# Fitting an antibody to a charged surface of an ABM domain protein

This site asked a binder to handle opposite charges and exposed hydrophobic side chains at once. On the target, an ABM domain-containing protein from Actinomycetota, helices bearing arginines, a tryptophan and a methionine lay beside an acidic loop. Covering such a surface means taking water away from charged groups, which is costly unless they find new partners.

Target sequence: MFVITRHTCPEQPEFLVNVKKMVAVLAKEPGFIEVLVGRSPDDAQTLVIVQKWDSIGNARRALNSGKNRMDVWPVMSSAQDEPTMFETLFEFKDGFGTDFESVLNQN

Starting antibody Fv: VH: EVKLVESGGGLVQPGGSLKLSCATSGFTFSKYIMYWVRQNSEKRLEWVAFIRPSGKKKFYADIVKGRFTISRDNAKNTLYLQMSRLKSEDTAMYYCTRDIHGAWFSDGLNGALADWGQGTLVTVSA VL: DIQMTQTTSSLSASLGDRVTISCRASQDIDYSLNWYQQKPDGTVKLLIFYADNLDSGVPSRFSGSGSGTDYSLTISNLEQEDIATYFCQQGYSISTTFGGGTKLEIL

The two are predicted to dock like this:
């Protein structure tokens, strides 16, 4: 599963320092896989953070953890008002496709 | 200091309408998911509605869907609840609450209500 | 809807006691369980979010635990100001629901 946040960021070097602090605490949490931080070539003030987690439960536990709040929430709270959490439905990697069953239809 | 102040409650006949307001201060209102929660005379708490920061997405409890409209004015830091076709079971103390998360977390999944107003009483009686 | 059950509607205890309030969900809610304190004057405060994280300013004598369907709030070293009604609430689904409450009284 993955978490995507989009940020309008005029002060990008300072923001990247804060993102790296956030990643340092998240990387210690169960289920963390990787993070990518990118900048839009079409809108240079727009950055995206893509977090990959082994499950939505582990991502939510890590992001809600009180010990991480000081380093995580200031970065995440600057996200644009869009959906941020996505279950993986399909992955194509190393020449192989994998389908995943959705769990969102359980009430 | 975070403040949430509800107003607009009162006595109304069945079938009537009321509009509740919640004036907010002490936080960046436009970044937070906002909720209405009510408590009846039996002290049971019931979620009524929530609205995402931009105001574009709104969610309602089934029992109020089609009768109540949640809205927000981010320029005035104010949350609203328009209630129509009121019934006796709508009698309750109505609380304005702020979700602990902003837009970054989810569409109200994991809604923890960090701050609550004092409530405004709505009584629906013949 | 996910039904939240607090089987104990009223609880009496002495100052200094340790009390535990239970909450059961009708399905697995994956730690998405919050606890609230409502004082006799009607004011409501968040105590615990996501099962075991203390909200800011909440005394450390409050703690949360549990998983799956079964969750608990523990108050150690009970104080007079802890006279209140305690509610659990699930945030697992969009249709968030509350337990019936447990009223705590001091003997």
């Amino acid at each position: 599963m993955f978490v995507i946040t989009r940020h309008t960021c005029p002060e990008q070097p300072e923001f990247l320092v804060n993102v790296k602090k956030m990643v340092a605490v998240l990387a210690k949490e169960p289920g963390f896989i990787e993070v990518l931080v990118g900048r839009s070539p079409d809108d240079a003030q727009t950055l995206v953070i893509v977090q990959k987690w082994d499950s939505i439960g582990n991502a939510r536990r890590a992001l809600n953890s009180g010990k991480n709040r000081m380093d995580v929430w200031p970065v995440m709270s600057s996200a644009q008002d869009e959906p941020t959490m996505f279950e993986t439905l399909f992955e194509f990697k190393d020449g192989f496709g994998t389908d995943f069953e959705s769990v969102l239809n359980q009430n | 200091e975070v403040k949430l102040v509800e107003s607009g409650g009162g006595l109304v006949q069945p079938g009537g309408s009321l509009k509740l307001s919640c004036a907010t201060s002490g936080f960046t209102f436009s970044k937070y998911i906002m909720y209405w929660v009510r408590q009846n005379s039996e002290k049971r708490l019931e979620w009524v509605a929530f609205i995402r920061p931009s105001g574009k997405k709104k969610f309602y409890a089934d029992i109020v869907k089609g009768r109540f409209t949640i809205s927000r004015d981010n320029a005035k830091n104010t949350l609203y609840l328009q209630m129509s076709r009121l019934k006796s079971e709508d009698t309750a103390m109505y609380y304005c609450t702020r979700d602990i998360h902003g837009a970054w977390f989810s569409d109200g999944l994991n809604g923890a209500l960090a701050d609550w107003g004092q409530g405004t009483l709505v009584t629906v009686s013949a | 809807d996910i039904q939240m059950t607090q089987t104990t509607s009223s609880l009496s205890a002495s100052l200094g006691d340790r009390v535990t309030i239970s909450c059961r969900a009708s399905q697995d809610i994956d730690y998405s369980l919050n606890w609230y304190q409502q004082k006799p004057d009607g004011t409501v405060k968040l105590l615990i979010f996501y099962a075991d994280n203390l909200d800011s300013g909440v005394p450390s004598r409050f703690s949360g635990s549990g998983s799956g369907t079964d969750y608990s709030l523990t108050i150690s070293n009970l104080e007079q100001e802890d006279i209140a009604t305690y509610f659990c609430q699930q945030g697992y689904s969009i249709s968030t629901t509350f337990g019936g409450g447990t009223k705590l009284e001091i003997l």

Every structure and binding outcome here came from computational prediction, with nothing measured. Numbering runs sequentially along each chain rather than by an antibody scheme. Antibody residues are marked heavy or light, and all others belong to the target. Each round began from the baseline, meaning the best design up to that point.

## The acidic loop and its neighbours

Round 1 made heavy Lys57Arg/Phe105Tyr/Ser106Asp with light Tyr31Gln, and the predicted interface became stronger. Heavy Lys57, in CDR-H2, had lacked a stable partner, whereas the arginine formed a salt bridge with target Asp81 and lay against Glu82 and Pro83. In CDR-H3, heavy Tyr105 traded the phenylalanine's packing against Arg60, Asn64 and Met85 for a hydrogen bond to Asn64. Heavy Asp106 rested on Met85, where the serine had only grazed Arg60 and Thr84.

Light Gln31 gave up the tyrosine's hydrogen bond and packing with Arg61, which paired with light Asp30 instead. Better charge pairing plausibly helped, though no single edit could take the credit. All four entered the baseline.

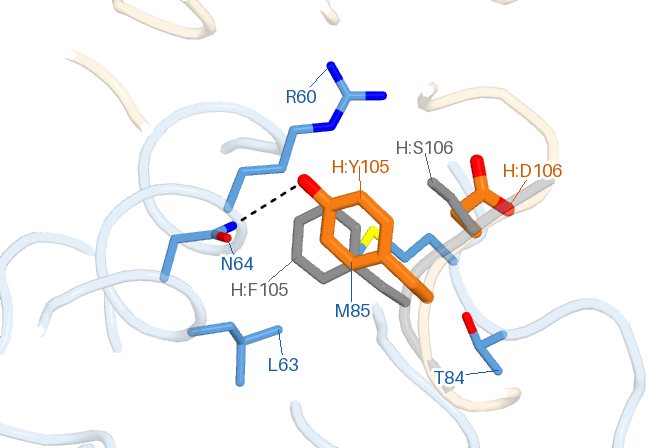
Heavy Phe105Tyr/Ser106Asp near target Arg60, Asn64 and Met85, with old side chains in gray, new ones in orange and target residues in blue. These views use one predicted model apiece and draw its polar contacts as dashes; the discussion ignores those that don't recur across predictions.

Round 2 tried heavy Arg52Tyr, and its computed effect on binding was unfavorable. This CDR-H2 arginine had formed a salt bridge with Asp81, while tyrosine merely leaned against it. Heavy Trp104 and heavy Tyr105 picked up packing on Ser77 and Met85 respectively, but that apparently could not repay the loss of a positive charge beside the carboxylate. The arginine stayed.

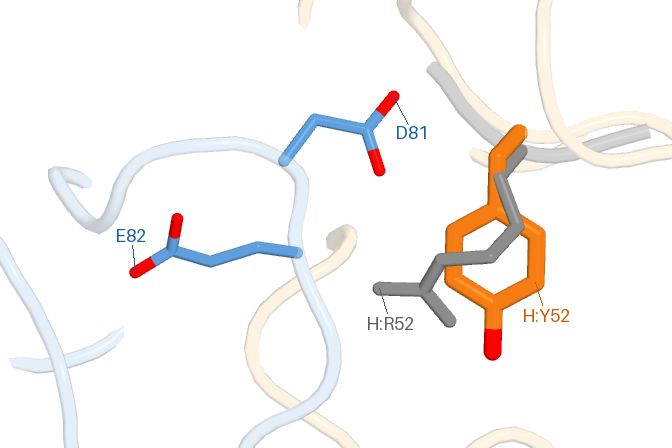
Heavy Arg52Tyr beside target Asp81 and Glu82.

Round 3 combined heavy Arg57Leu/Ala103Arg with light Asp30Leu, and the predicted verdict was a severely impaired binder. The variant could not be placed reliably, so its contacts were unknown. The leucines removed the charges that had paired with Asp81 and Arg61, and a long arginine replaced a small alanine lying against Asp81. Either lost pairing or crowding could have been responsible, and the baseline stood.

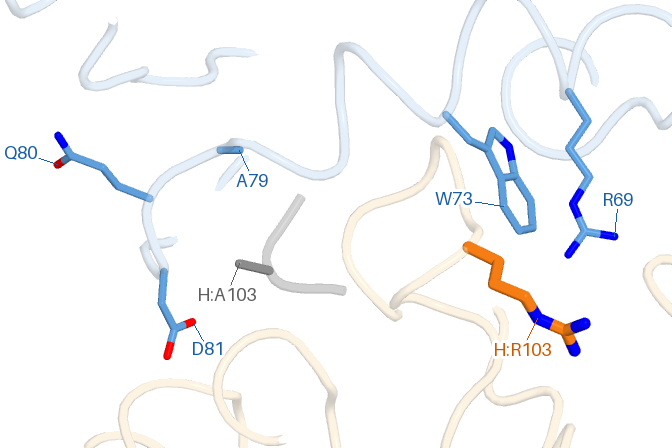
Heavy Ala103Arg, laid onto the earlier design's pose, near target Trp73, Gln80 and Asp81.

Under round 4's heavy Ala103Ile/Tyr105Leu and light Asp30Tyr, the modelled interface became much weaker. Heavy Ile103 reached Ser77 as well as Asp81, but heavy Leu105 could only touch Asn64, where tyrosine had hydrogen bonded. Light Tyr30 sat against Gly57, and the aspartate's bridge to Arg61 was gone. The bridge from light Asp55 to Arg69 also disappeared, although light Gln31 gained a hydrogen bond to Arg61. Exchanging polar partnerships for packing looked like a poor trade, and none of these edits was kept.

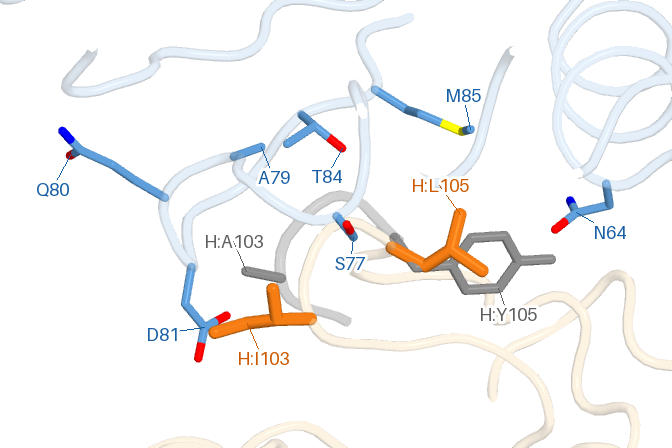
Heavy Ala103Ile/Tyr105Leu among target Asn64, Ser77, Asp81 and Met85.

Round 5 tested heavy Asp106Glu alone, with an unfavorable effect on predicted binding. The longer acid kept its contact with Met85 and gained a salt bridge to Arg60. Meanwhile, heavy Arg57 lost its hold on Asp81, Glu82 and Pro83. In this background, the local gain seemed to be outweighed by the loss at the acidic loop, so the baseline kept aspartate.

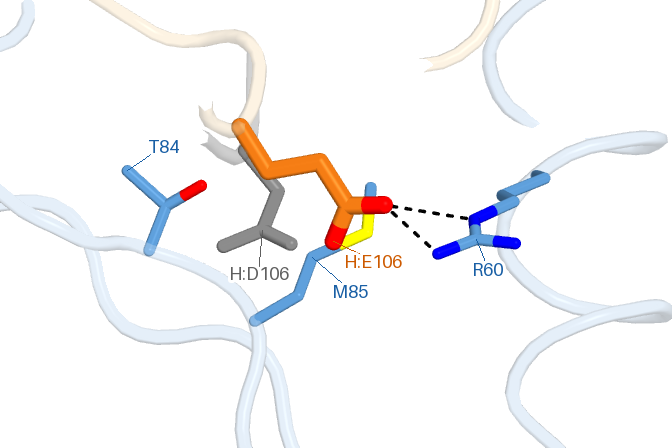
Heavy Asp106Glu with target Arg60, Thr84 and Met85.

## The hydrophobic patch around target Trp73

Round 6 brought heavy Ile100Leu/Trp104Val/Leu109Trp with light Asp30Tyr, giving what was computed to be a far poorer binder. No trustworthy pose emerged. In the baseline, heavy Trp104 had covered Leu63, Trp73 and Met76, heavy Ile100 had met Arg69 and Trp73, and heavy Leu109 had touched Arg60 and Met85. Valine probably could not fill an indole's space, but the other edits, including removal of the acid facing Arg61, were suspects too. All were dropped.

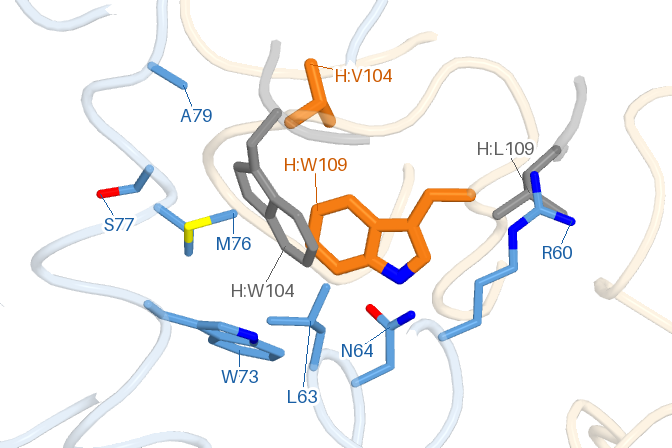
Heavy Trp104Val/Leu109Trp near target Arg60, Leu63, Trp73 and Met76.

With heavy Ile100Val/His101Leu and light Asn53Tyr in round 7, the interface was expected to weaken greatly. Heavy His101 had hydrogen bonded to Asn64 and joined heavy Ile100 against Trp73, while light Asn53 had touched Ser65 and bonded to the Gly66 backbone. Leucine has no side-chain hydrogen-bonding group, and tyrosine is much bulkier than asparagine. Without a dependable structure these remained only possible explanations, and the baseline was unchanged.

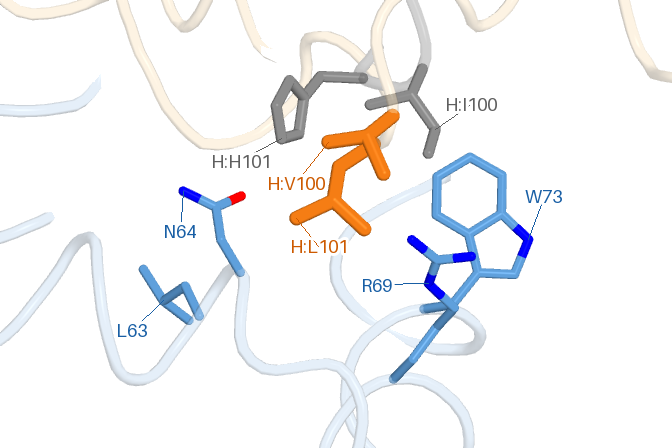
Heavy Ile100Val/His101Leu beside target Asn64, Arg69 and Trp73.

Round 8 made heavy Ser54Asp/Ala103Ser/Trp104Tyr with light Tyr92Leu, and the predicted effect was strongly unfavorable. The binding geometry was again unresolved. Heavy Ser54 had hydrogen bonded to Asp81, so an aspartate there risked charge repulsion. The other edits added a hydroxyl near Asp81, shrank the ring covering the hydrophobic patch and replaced a tyrosine that had only brushed Arg60. Their effects could not be separated, and none went forward.

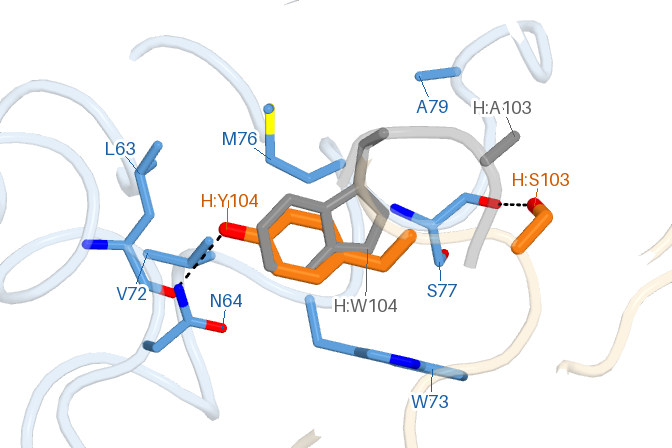
Heavy Ala103Ser/Trp104Tyr near target Leu63, Trp73, Met76 and Ser77.

## The light chain's CDR-L2 edge

Round 9 introduced light Asp55Glu, and the computed verdict was an improved binder. Both acids formed a salt bridge with Arg69, and the only added contact was heavy Tyr105 against Met85. The extra methylene may have allowed a more relaxed bridge, though the contacts did not clearly explain the gain. The glutamate joined the baseline.

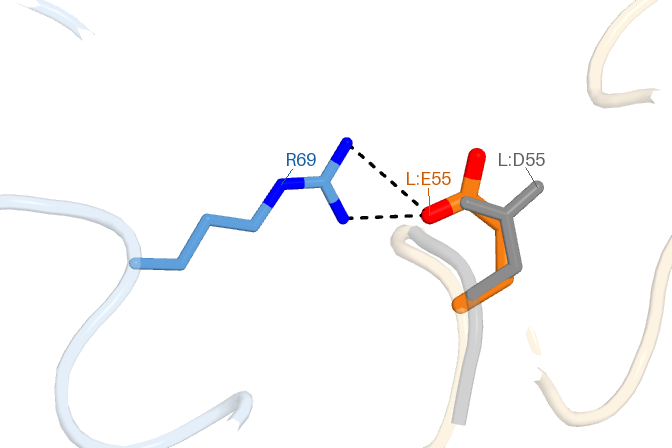
Light Asp55Glu facing target Arg69.

Under light Asn53Arg in round 10, the predicted interface became far weaker. The asparagine had rested on Ser65 and hydrogen bonded to the backbone of Asn64 and Gly66, whereas the variant found no convincing placement. A short amide probably suited this close approach to the backbone better than a long cation, particularly near the target's own arginines. Asparagine was retained.

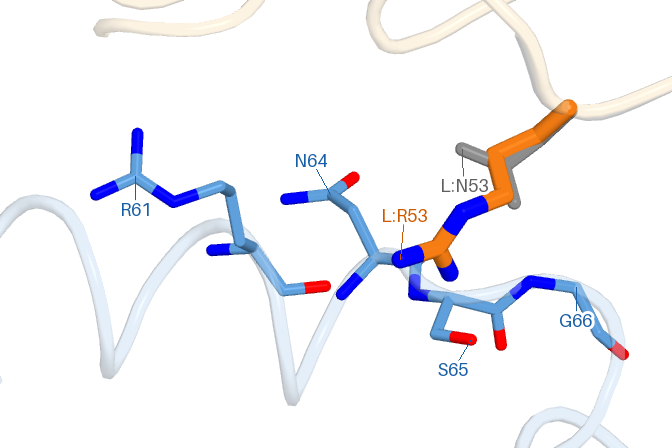
Light Asn53Arg, laid onto the earlier design's pose, beside target Arg61, Asn64, Ser65 and Gly66.

## CDR-H3 opposite target Arg60

Round 11 made heavy Gly108Ser/Leu109Asp/Ala112Gly, with a favorable effect on modelled binding. Heavy Leu109 had simply lain against Arg60, and aspartate preserved that contact while adding a salt bridge. Heavy Ser108 hydrogen bonded to the same arginine, where glycine had made no lasting contact. Heavy position 112 had no regular partner before or after. Giving the guanidinium polar partners was the likeliest benefit, and all three edits were carried forward together.

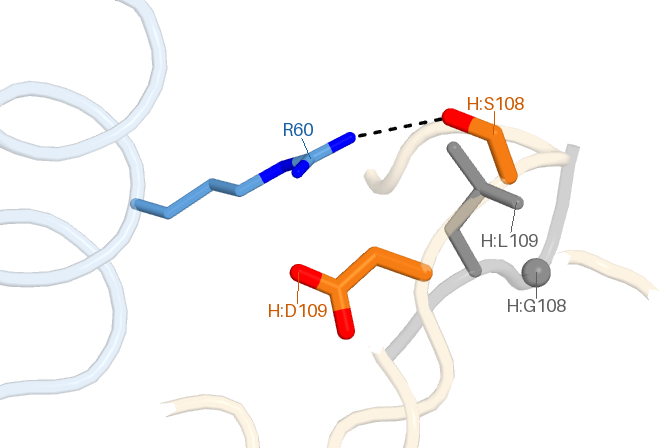
Heavy Gly108Ser/Leu109Asp around target Arg60.

Round 12 tried heavy Gly55Ser/Asp106Glu/Asn110Gln, yielding a binder predicted to be better. By then heavy Asp106 already bridged to Arg60 and touched Met85, and glutamate did the same. Neither heavy Ser55 nor heavy Gln110 engaged the target consistently. Light Asn53 gained packing on Gly66, but heavy Tyr105 lost packing on Asn64 and Met85, and heavy Ser108 lost its hydrogen bond.

These contacts did not account for the improvement. Unlike in round 5, however, heavy Glu106 arrived without costing heavy Arg57 its salt bridge, suggesting that the edit's value depended on the surrounding sequence. This variant became the baseline.

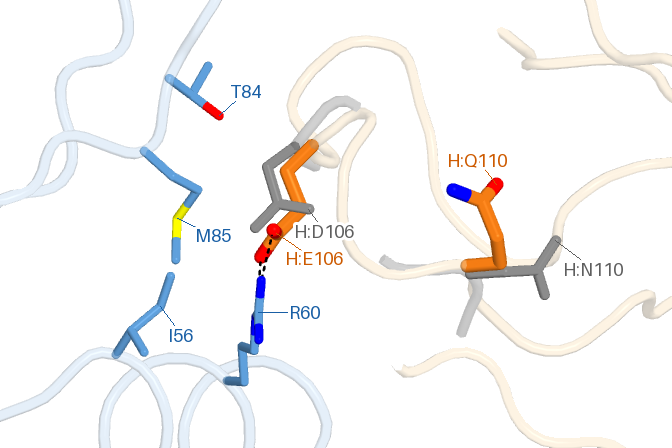
Heavy Asp106Glu/Asn110Gln near target Ile56, Arg60, Thr84 and Met85.

## CDR-H3 opposite target Trp73

With round 13's heavy Ser54Asp/Trp104Tyr and light Ile94Leu, the computed interface weakened sharply. There was no reliable pose to inspect. Light Ile94 had no sustained target contact, so suspicion fell on the heavy pair shared with round 8, which put an acid beside Asp81 and a smaller ring over Leu63, Trp73 and Met76. Neither was tested alone, and the baseline held.

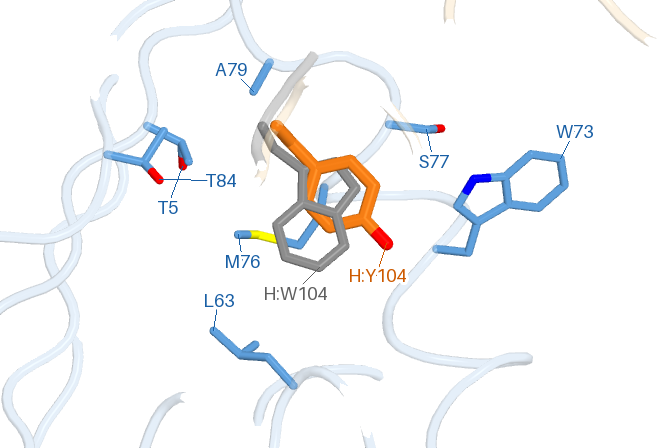
Heavy Trp104Tyr among target Leu63, Trp73, Met76 and Thr84.

Round 14 tested heavy Ile100Trp, and its effect on predicted binding was very unfavorable. Tryptophan touched Arg69 and Trp73, as isoleucine had. However, heavy His101 and light Phe49 both lost contact with Trp73, the latter meeting Arg69 instead, and light Asn53 lost its bond to the Asn64 backbone. The larger ring appeared to displace its neighbours, and isoleucine was kept.

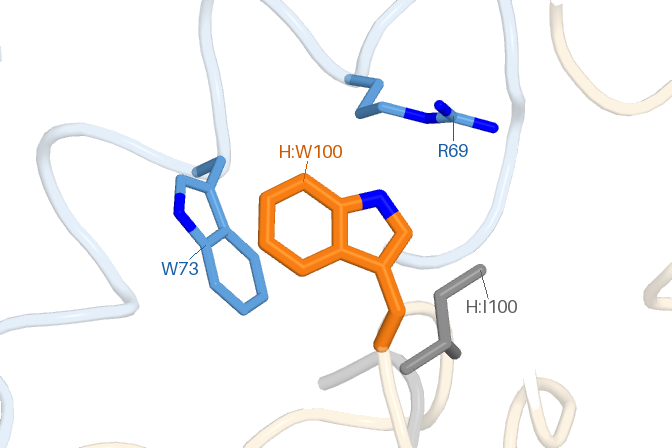
Heavy Ile100Trp against target Arg69 and Trp73.

Round 15 made heavy His101Arg, and the modelled verdict was a greatly impaired binder. Arginine reproduced the histidine's hydrogen bond to Asn64 and its packing against Trp73. Elsewhere, heavy Arg57 lost its bridge to Asp81 and light Asn53 its bond to the Asn64 backbone. The added length or charge may have shifted how the antibody sat, and the edit was discarded.

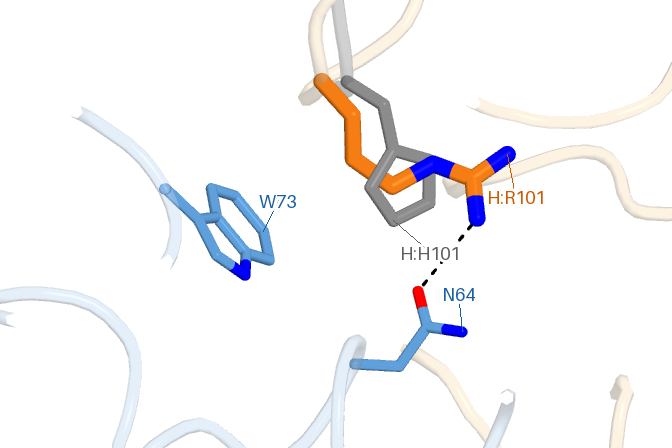
Heavy His101Arg beside target Asn64 and Trp73.

## The whole interface

The best design overall was the baseline from round 12, combining the edits of rounds 1, 9, 11 and 12. It was predicted to bind far better than the start, and its interface was modelled with confidence.

Final sequence: VH: EVKLVESGGGLVQPGGSLKLSCATSGFTFSKYIMYWVRQNSEKRLEWVAFIRPSSKRKFYADIVKGRFTISRDNAKNTLYLQMSRLKSEDTAMYYCTRDIHGAWYEDSDQGGLADWGQGTLVTVSA VL: DIQMTQTTSSLSASLGDRVTISCRASQDIDQSLNWYQQKPDGTVKLLIFYADNLESGVPSRFSGSGSGTDYSLTISNLEQEDIATYFCQQGYSISTTFGGGTKLEIL

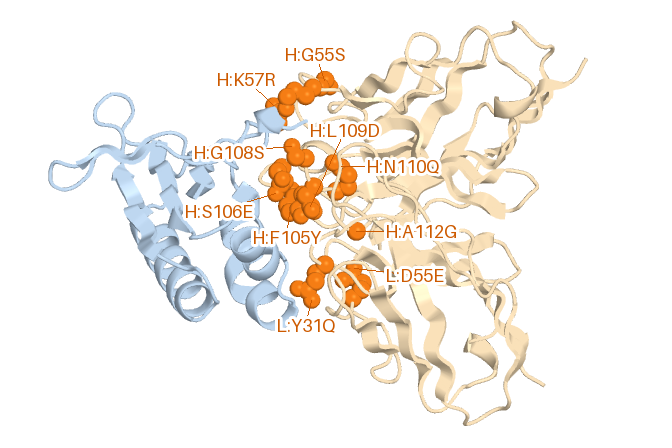
The whole final complex, with the target in pale blue, the binder in pale orange and side chains that differ from the start as orange spheres.

The predictions favored a closely fitted hydrophobic centre surrounded by complementary charges. At the centre, heavy Trp104 covered Leu63, Trp73 and Met76, while heavy Ile100, heavy His101 and light Phe49 gathered around Trp73. Target Asp81 was best served by arginines at heavy 52 and 57 and a small hydrogen-bonding serine at heavy 54. The target's arginines were matched by acids: heavy Glu106 and heavy Asp109 for Arg60, light Asp30 for Arg61, and light Glu55 for Arg69. Heavy His101, heavy Tyr105 and light Asn53 supplied hydrogen bonds along the stretch from Asn64 to Gly66.

Single edits argued against tyrosine at heavy 52, tryptophan at heavy 100, and arginine at heavy 101 or light 53. Combined edits argued less directly against shrinking heavy Trp104, placing an acid at heavy 54, or replacing salt bridges with hydrophobic packing. An edit that kept or added contacts locally could still lower predicted binding, so the contacts across the rest of the interface always deserved a look.